A nanobody against a sigma-70 region 2 domain, swap by swap

The starting design was a 119-residue nanobody that sat with all three of its CDR loops against the helices of its target, an RNA polymerase sigma-70 region 2 domain-containing protein from Enterobacterales. The complexes described here are models, and every binding outcome is a prediction drawn from them rather than a measurement. Residues are numbered sequentially along each chain, not by an antibody scheme.

Target: MTTSDVRSQLAAHLARLWRYGLILSHNRDIAEELVQSTCVRALERSAQFTPGTRIDRWLFTILHSIWISELRARHVRRGKASSKTTRTRHRRSRNE

Starting nanobody: QVQLAETGGGLVQPGGARTLSCAASESISKILLMGWYRQAPGKPRELVAEILSSGFTKYGDSLKGRFTISRDNAANTVNLQMNNLAPEDTALYYCNALSLRGNRLFEYWGQGTQVTVSS

The binder's CDR3 laid Leu100, Asn103 and Leu105 around target Leu14, while CDR1 put Leu32 against target Gln36 and Cys39. In CDR2, Leu52, Ser54 and Phe56 gathered at target Glu44, and Lys58 reached target Thr3. Target Arg7 formed salt bridges with binder Glu50 and Glu107 and lay against binder Leu98. Each variant was built on, and compared with, the best design so far, the incumbent. All swaps were in the binder.

The first, Lys58Tyr, replaced the CDR2 lysine that hydrogen-bonded to target Thr3. It ranked worse. The tyrosine rested against Thr3 and hydrogen-bonded to target Ser46 and the backbone of Leu43 and Glu44, so its contacts did not explain the loss. Giving up a positive charge near Glu44 may have mattered.

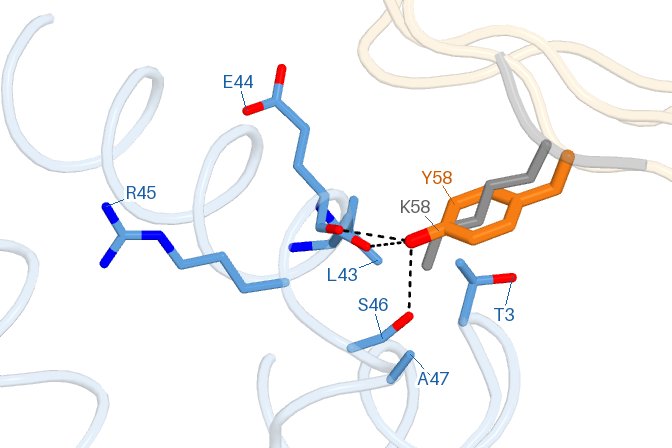
Lys58Tyr near target Thr3 and Leu43 through Ala47, with the old side chain gray, the new one orange and target residues blue. These views use one predicted model apiece and draw its polar contacts as dashes; a bond that most other predictions lack is treated as absent in the text.

Leu52Ser, Ser53Asp, Ser54Lys and Leu100Met came together. In CDR2, Leu52 had touched target Leu43 and Glu44, Ser53 had grazed Val40, and Ser54 had hydrogen-bonded to Glu44; in CDR3, Leu100 had met target Leu14, Val35 and Gln36. The predicted loss was large, and the nanobody had no reliable placement. Adding charges while removing a greasy side chain may have spoiled the fit around Val40 and Leu43, but no swap could be singled out.

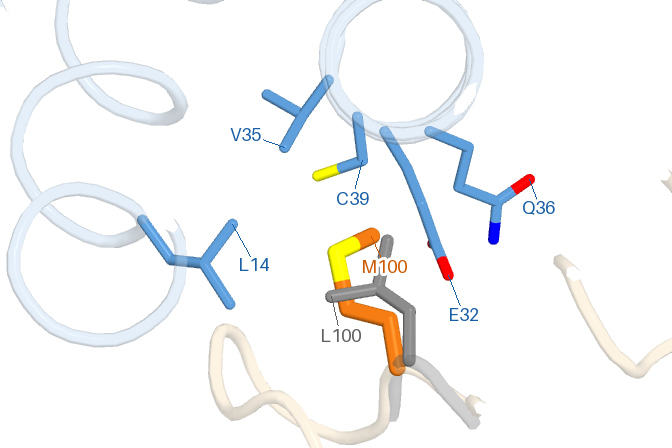
Leu100Met beside target Leu14, Val35, Gln36 and Cys39.

Another variant joined Lys58Tyr to Asn103Ile, Leu105Val and Glu107Val. Besides the lysine's bond to target Thr3, these altered the contacts of Asn103 with target Leu14, of Leu105 with Leu10, Ala11 and Leu14, and of Glu107 with Arg7. It came out far behind in the prediction, with no trustworthy pose. Three beta-branched residues so close together might have reshaped CDR3.

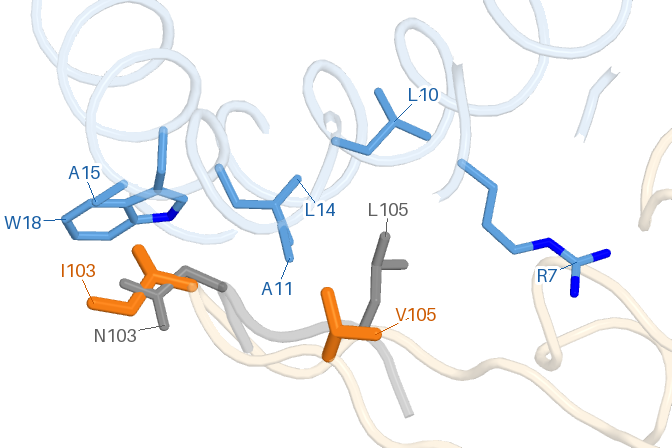
Leu105Val and Asn103Ile along target Arg7, Leu10, Ala11, Leu14, Ala15 and Trp18.

Gly102Val added a side chain at a CDR3 position that had no persistent contact with the target. It ranked about the same and was not kept. The valine found no lasting partner either.

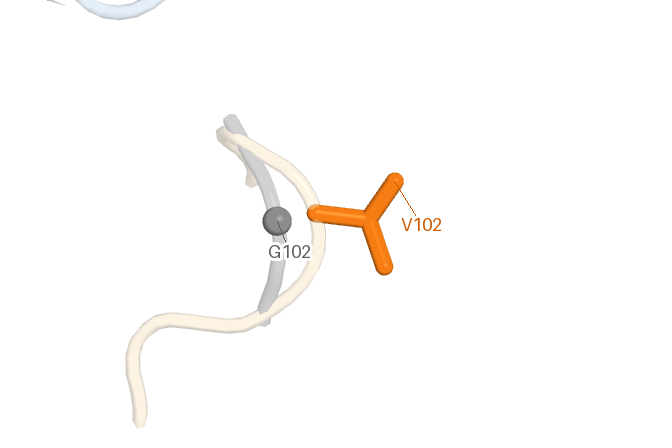
Gly102Val, with no target residue near enough to be drawn.

Lys30Arg, Ser54Asp, Lys58Met and Leu100Tyr spanned all three loops. Lys30, in CDR1, had only brushed target Gln36, Ser54 and Lys58 had hydrogen-bonded to target Glu44 and Thr3, and Leu100 had lain against Leu14, Val35 and Gln36. The set was computed to be strongly unfavorable. No dependable complex emerged, so the causes could not be separated.

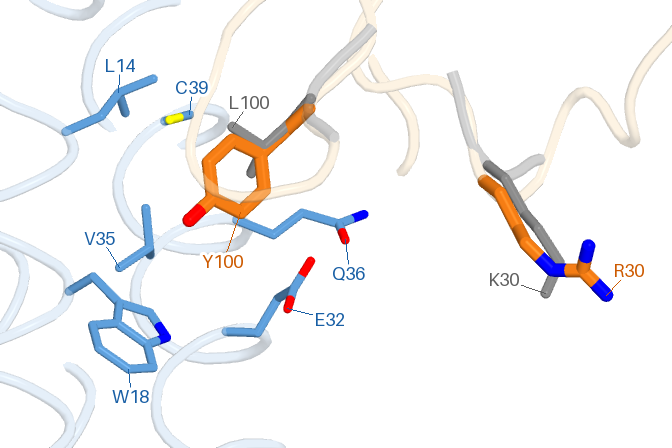
Leu100Tyr and Lys30Arg with target Leu14, Trp18, Glu32, Val35, Gln36 and Cys39.

Ser54Asp alone changed the serine that hydrogen-bonded to target Glu44. The result was a predicted loss. The aspartate touched target Val40 but brought its negative charge close to Glu44, probably trading a hydrogen bond for repulsion.

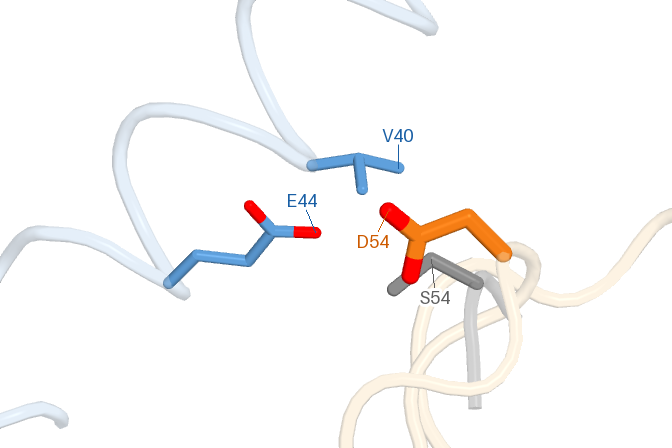
Ser54Asp beside target Val40 and Glu44.

Lys58Thr shortened the side chain that reached target Thr3. It came out behind in the prediction. Threonine held no consistent contact, apparently being too short, and like tyrosine it lacked the lysine's charge.

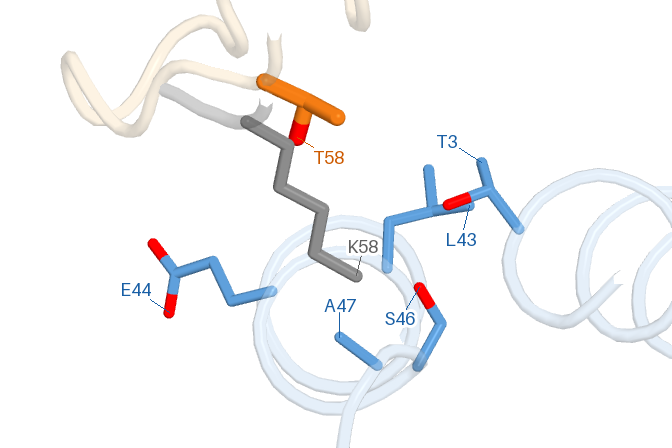
Lys58Thr with target Thr3, Leu43, Glu44, Ser46 and Ala47.

Leu32Asn put an amide in place of the CDR1 leucine lying on target Gln36 and Cys39. It ranked far worse, and the model could not place the nanobody with confidence. Because the two side chains are similar in size, the leucine's hydrophobic character was probably what this patch needed.

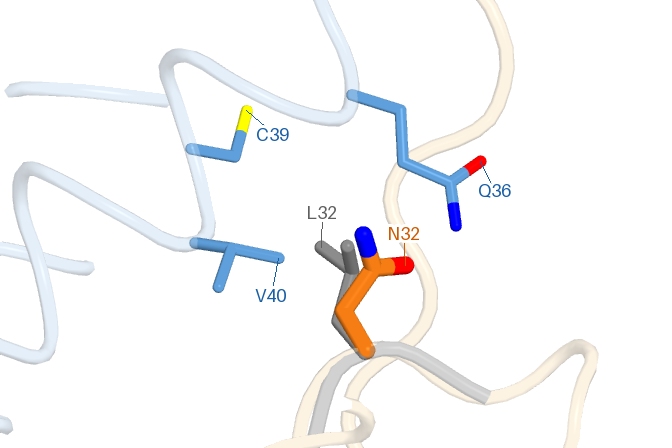
Leu32Asn, overlaid on the incumbent's pose, near target Gln36, Cys39 and Val40.

Leu105Tyr enlarged the CDR3 residue covering target Leu10, Ala11 and Leu14. This was computed to be unfavorable. The tyrosine kept Ala11 and Leu14 but not Leu10, and binder Leu32 shifted from target Gln36 to Val40. The flat ring may have fitted the helix less well and nudged the whole nanobody.

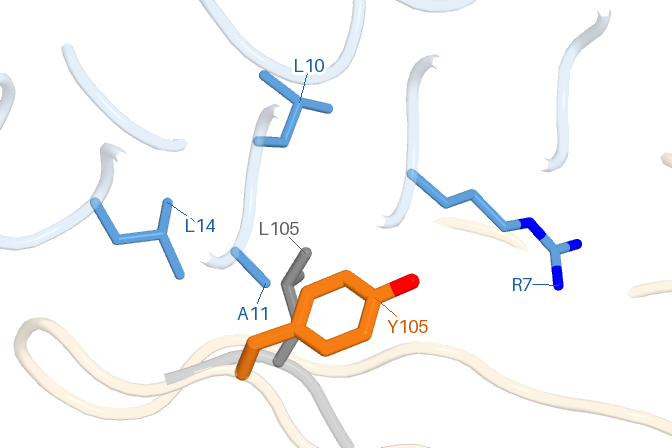
Leu105Tyr against target Arg7, Leu10, Ala11 and Leu14.

Glu107Ser removed the CDR3 carboxylate paired with target Arg7. It came out level in the prediction, and the glutamate stayed. Serine made no lasting contact, which suggested that this salt bridge contributed little, perhaps because binder Glu50 also paired with the arginine.

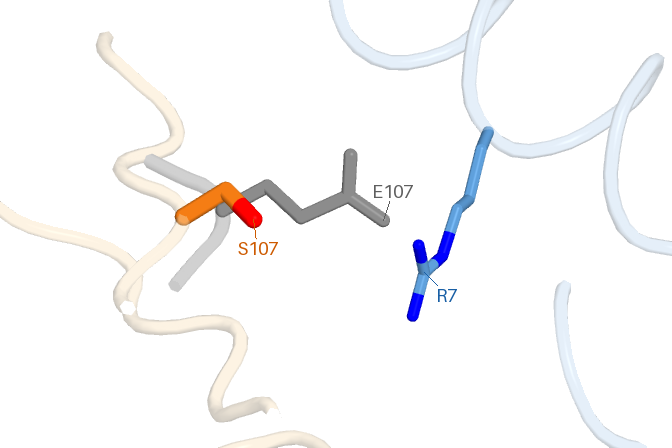
Glu107Ser near target Arg7.

Leu33Pro, in CDR1, was combined with Leu52Tyr, Ser53Trp and Phe56Ile. Leu33 had lightly touched target Arg7 and Leu43, Leu52 had sat on Leu43 and Glu44, Ser53 had skimmed Val40, and Phe56 had leaned on Glu44. A large predicted loss followed, with no credible pose. The adjacent new aromatics may have crowded the target helix, or the proline may have distorted CDR1.

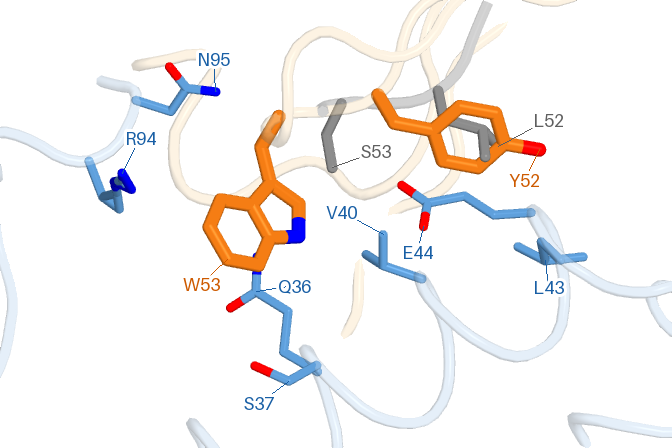
Leu52Tyr and Ser53Trp facing target Gln36, Ser37, Val40, Leu43 and Glu44.

Ser54Phe exchanged the hydroxyl bonded to target Glu44 for an aromatic ring. The variant came out far behind in the prediction and had no well-defined placement. Taken with the aspartate, this suggested a tight site suited to a small, neutral hydrogen-bond donor.

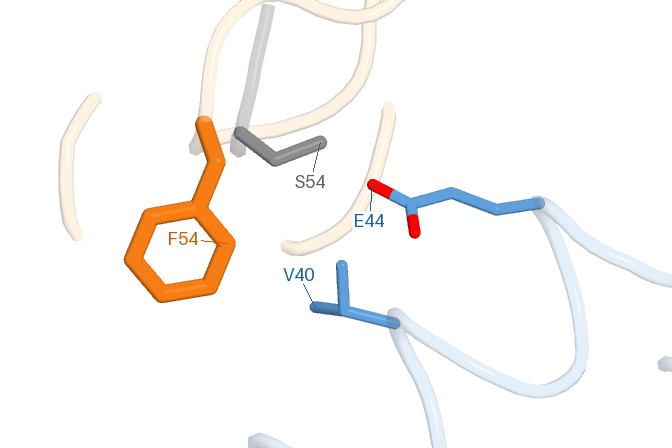
Ser54Phe beside target Val40 and Glu44.

Lys58Tyr and Gly102Val returned alongside Ser99Arg and Leu100Ile. Lys58 had bonded to target Thr3 and Leu100 had touched Leu14, Val35 and Gln36, while Ser99 and Gly102, both in CDR3, had no regular partners. The combination was a predicted gain and became the incumbent.

Ile100 now met target Leu14, Val35 and Cys39, and Val102 lay against target Trp18 while its backbone hydrogen-bonded to Glu32. Tyr58 rested on target Thr3 and bonded to the Leu43 backbone, whereas Arg99 held no stable contact. Binder Leu32 picked up target Val40 and Leu43, and binder Leu105 let go of Leu10. Neither Tyr58 nor Val102 had helped alone, so their new surroundings may have mattered, but this variant could not assign credit.

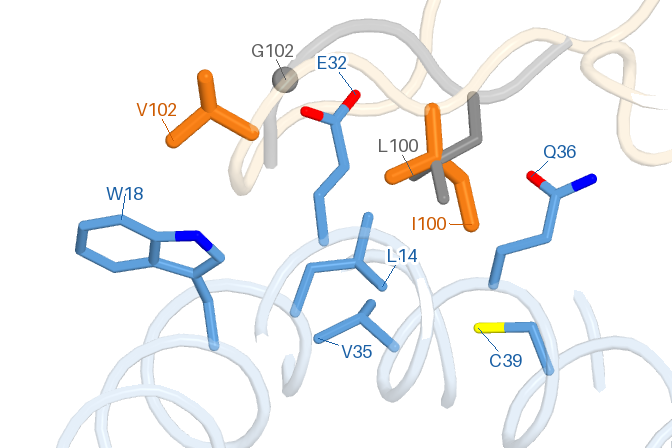
Leu100Ile and Gly102Val with target Leu14, Trp18, Glu32, Val35, Gln36 and Cys39.

Asn103Pro changed a CDR3 residue that by now touched target Ala15 and Trp18. It ranked better and was carried forward. The proline sat on Ala15, while binder Ile100 gained target Gln36 and binder Val102 gained Val35. Proline restricts the backbone, and it plausibly held the loop in a shape that seated its neighbors well.

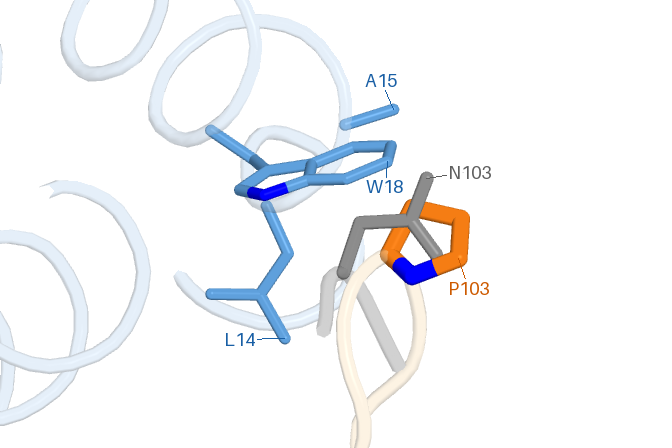
Asn103Pro near target Leu14, Ala15 and Trp18.

Leu32Pro, Glu50Tyr, Phe56Lys and Pro103Met were then applied together. Leu32 had covered target Cys39, Val40 and Leu43, Glu50 in CDR2 had bonded to Thr3 and paired with Arg7, Phe56 had touched Glu44, and Pro103 had touched Ala15. They were computed to be very unfavorable, leaving no convincing pose. Losing Leu32 was a plausible cause, given the asparagine result, though the other swaps could have contributed.

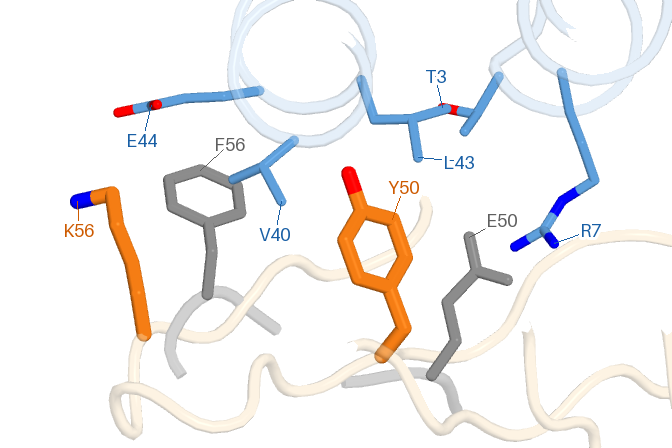
Glu50Tyr and Phe56Lys with target Thr3, Arg7, Val40, Leu43 and Glu44.

Ile100Leu restored the original residue where isoleucine was contacting target Val35, Gln36 and Cys39. It ranked worse, so isoleucine stayed. The leucine reached target Leu14 but lost Cys39. This isolated one swap from the earlier combination: in the current loop, branching next to the backbone seemed to suit the surface around Cys39.

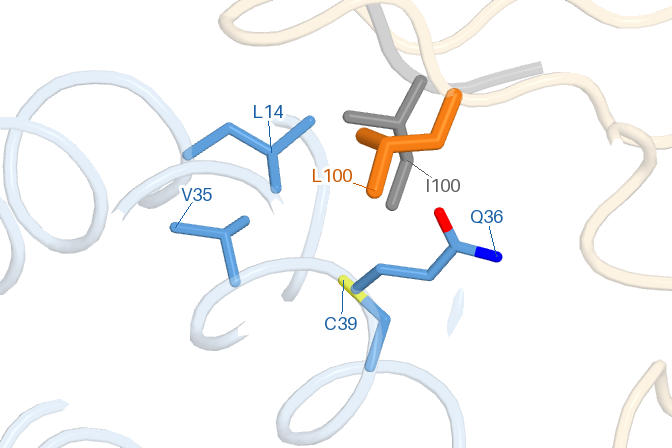
Ile100Leu among target Leu14, Val35, Gln36 and Cys39.

Leu52Val trimmed the CDR2 side chain resting on target Leu43 and Glu44. It came out ahead in the prediction and became the incumbent. Valine touched target Val40 and Leu43, and binder Leu33 and Tyr58 also closed onto Leu43, although Ile100 lost target Val35. The smaller side chain probably let its neighbors settle around this hydrophobic patch.

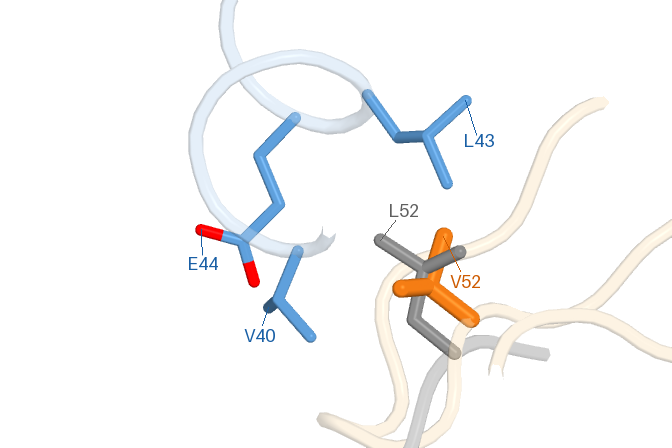
Leu52Val against target Val40, Leu43 and Glu44.

Pro103Arg replaced the proline, which in this incumbent lay on target Ala15 and Trp18 and made a backbone-to-backbone hydrogen bond with Ala15. A loss was predicted, and the proline stayed. Arginine still touched both residues but lacked the hydrogen bond, and binder Val102 came away from target Trp18, Glu32 and Val35. As with asparagine, a freer backbone seemed to position that neighbor less well.

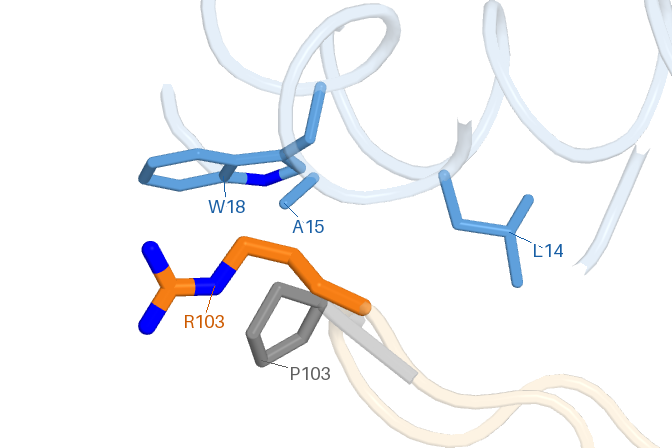
Pro103Arg near target Leu14, Ala15 and Trp18.

Phe56Tyr added a hydroxyl to the CDR2 ring leaning on target Glu44. The prediction was essentially unchanged, and phenylalanine was retained. Tyrosine made the same contact, its hydroxyl apparently adding nothing.

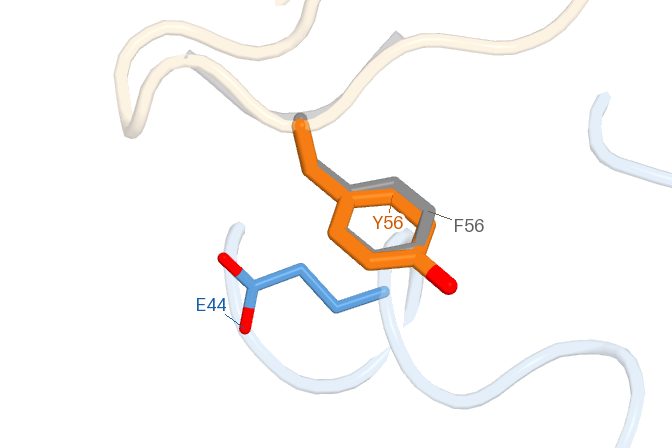
Phe56Tyr beside target Glu44.

The best design overall therefore carried Leu52Val, Lys58Tyr, Ser99Arg, Leu100Ile, Gly102Val and Asn103Pro. It ranked far better than the start, with a confidently modelled interface.

Final nanobody: QVQLAETGGGLVQPGGARTLSCAASESISKILLMGWYRQAPGKPRELVAEIVSSGFTYYGDSLKGRFTISRDNAANTVNLQMNNLAPEDTALYYCNALRIRVPRLFEYWGQGTQVTVSS

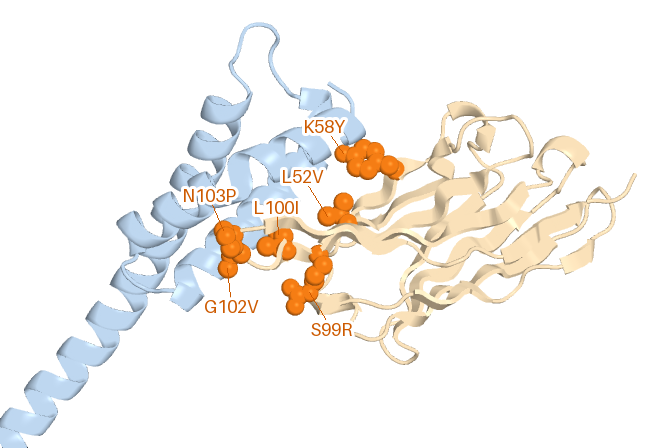
The whole final complex, with the target pale blue, the binder pale orange and the side chains that differ from the start as orange spheres.

Against this target, the predictions favored compact hydrophobic side chains along the helix running from Val35 to Leu43: binder Leu32 on Cys39, Val40 and Leu43, Val52 on Val40 and Leu43, and Ile100 on Gln36 and Cys39. They favored proline at binder position 103, against target Ala15 and Trp18, where it seemed to hold Val102 on Trp18, Glu32 and Val35. Leucine was preferred to tyrosine at position 105, over target Ala11. Target Glu44 was best met by a small hydrogen-bond donor at binder position 54, with either phenylalanine or tyrosine at 56.

Other features were less certain. Target Arg7 ended up surrounded by binder Asn96, Leu98, Glu107 and framework Tyr37, but the Glu107 salt bridge had appeared dispensable in the starting design. Tyr58 was unfavorable alone despite its many contacts, and Arg99 was never tested separately. The predictions argued against a polar residue at binder position 32, acid or bulk at 54, a short side chain at 58, and giving up the proline at 103.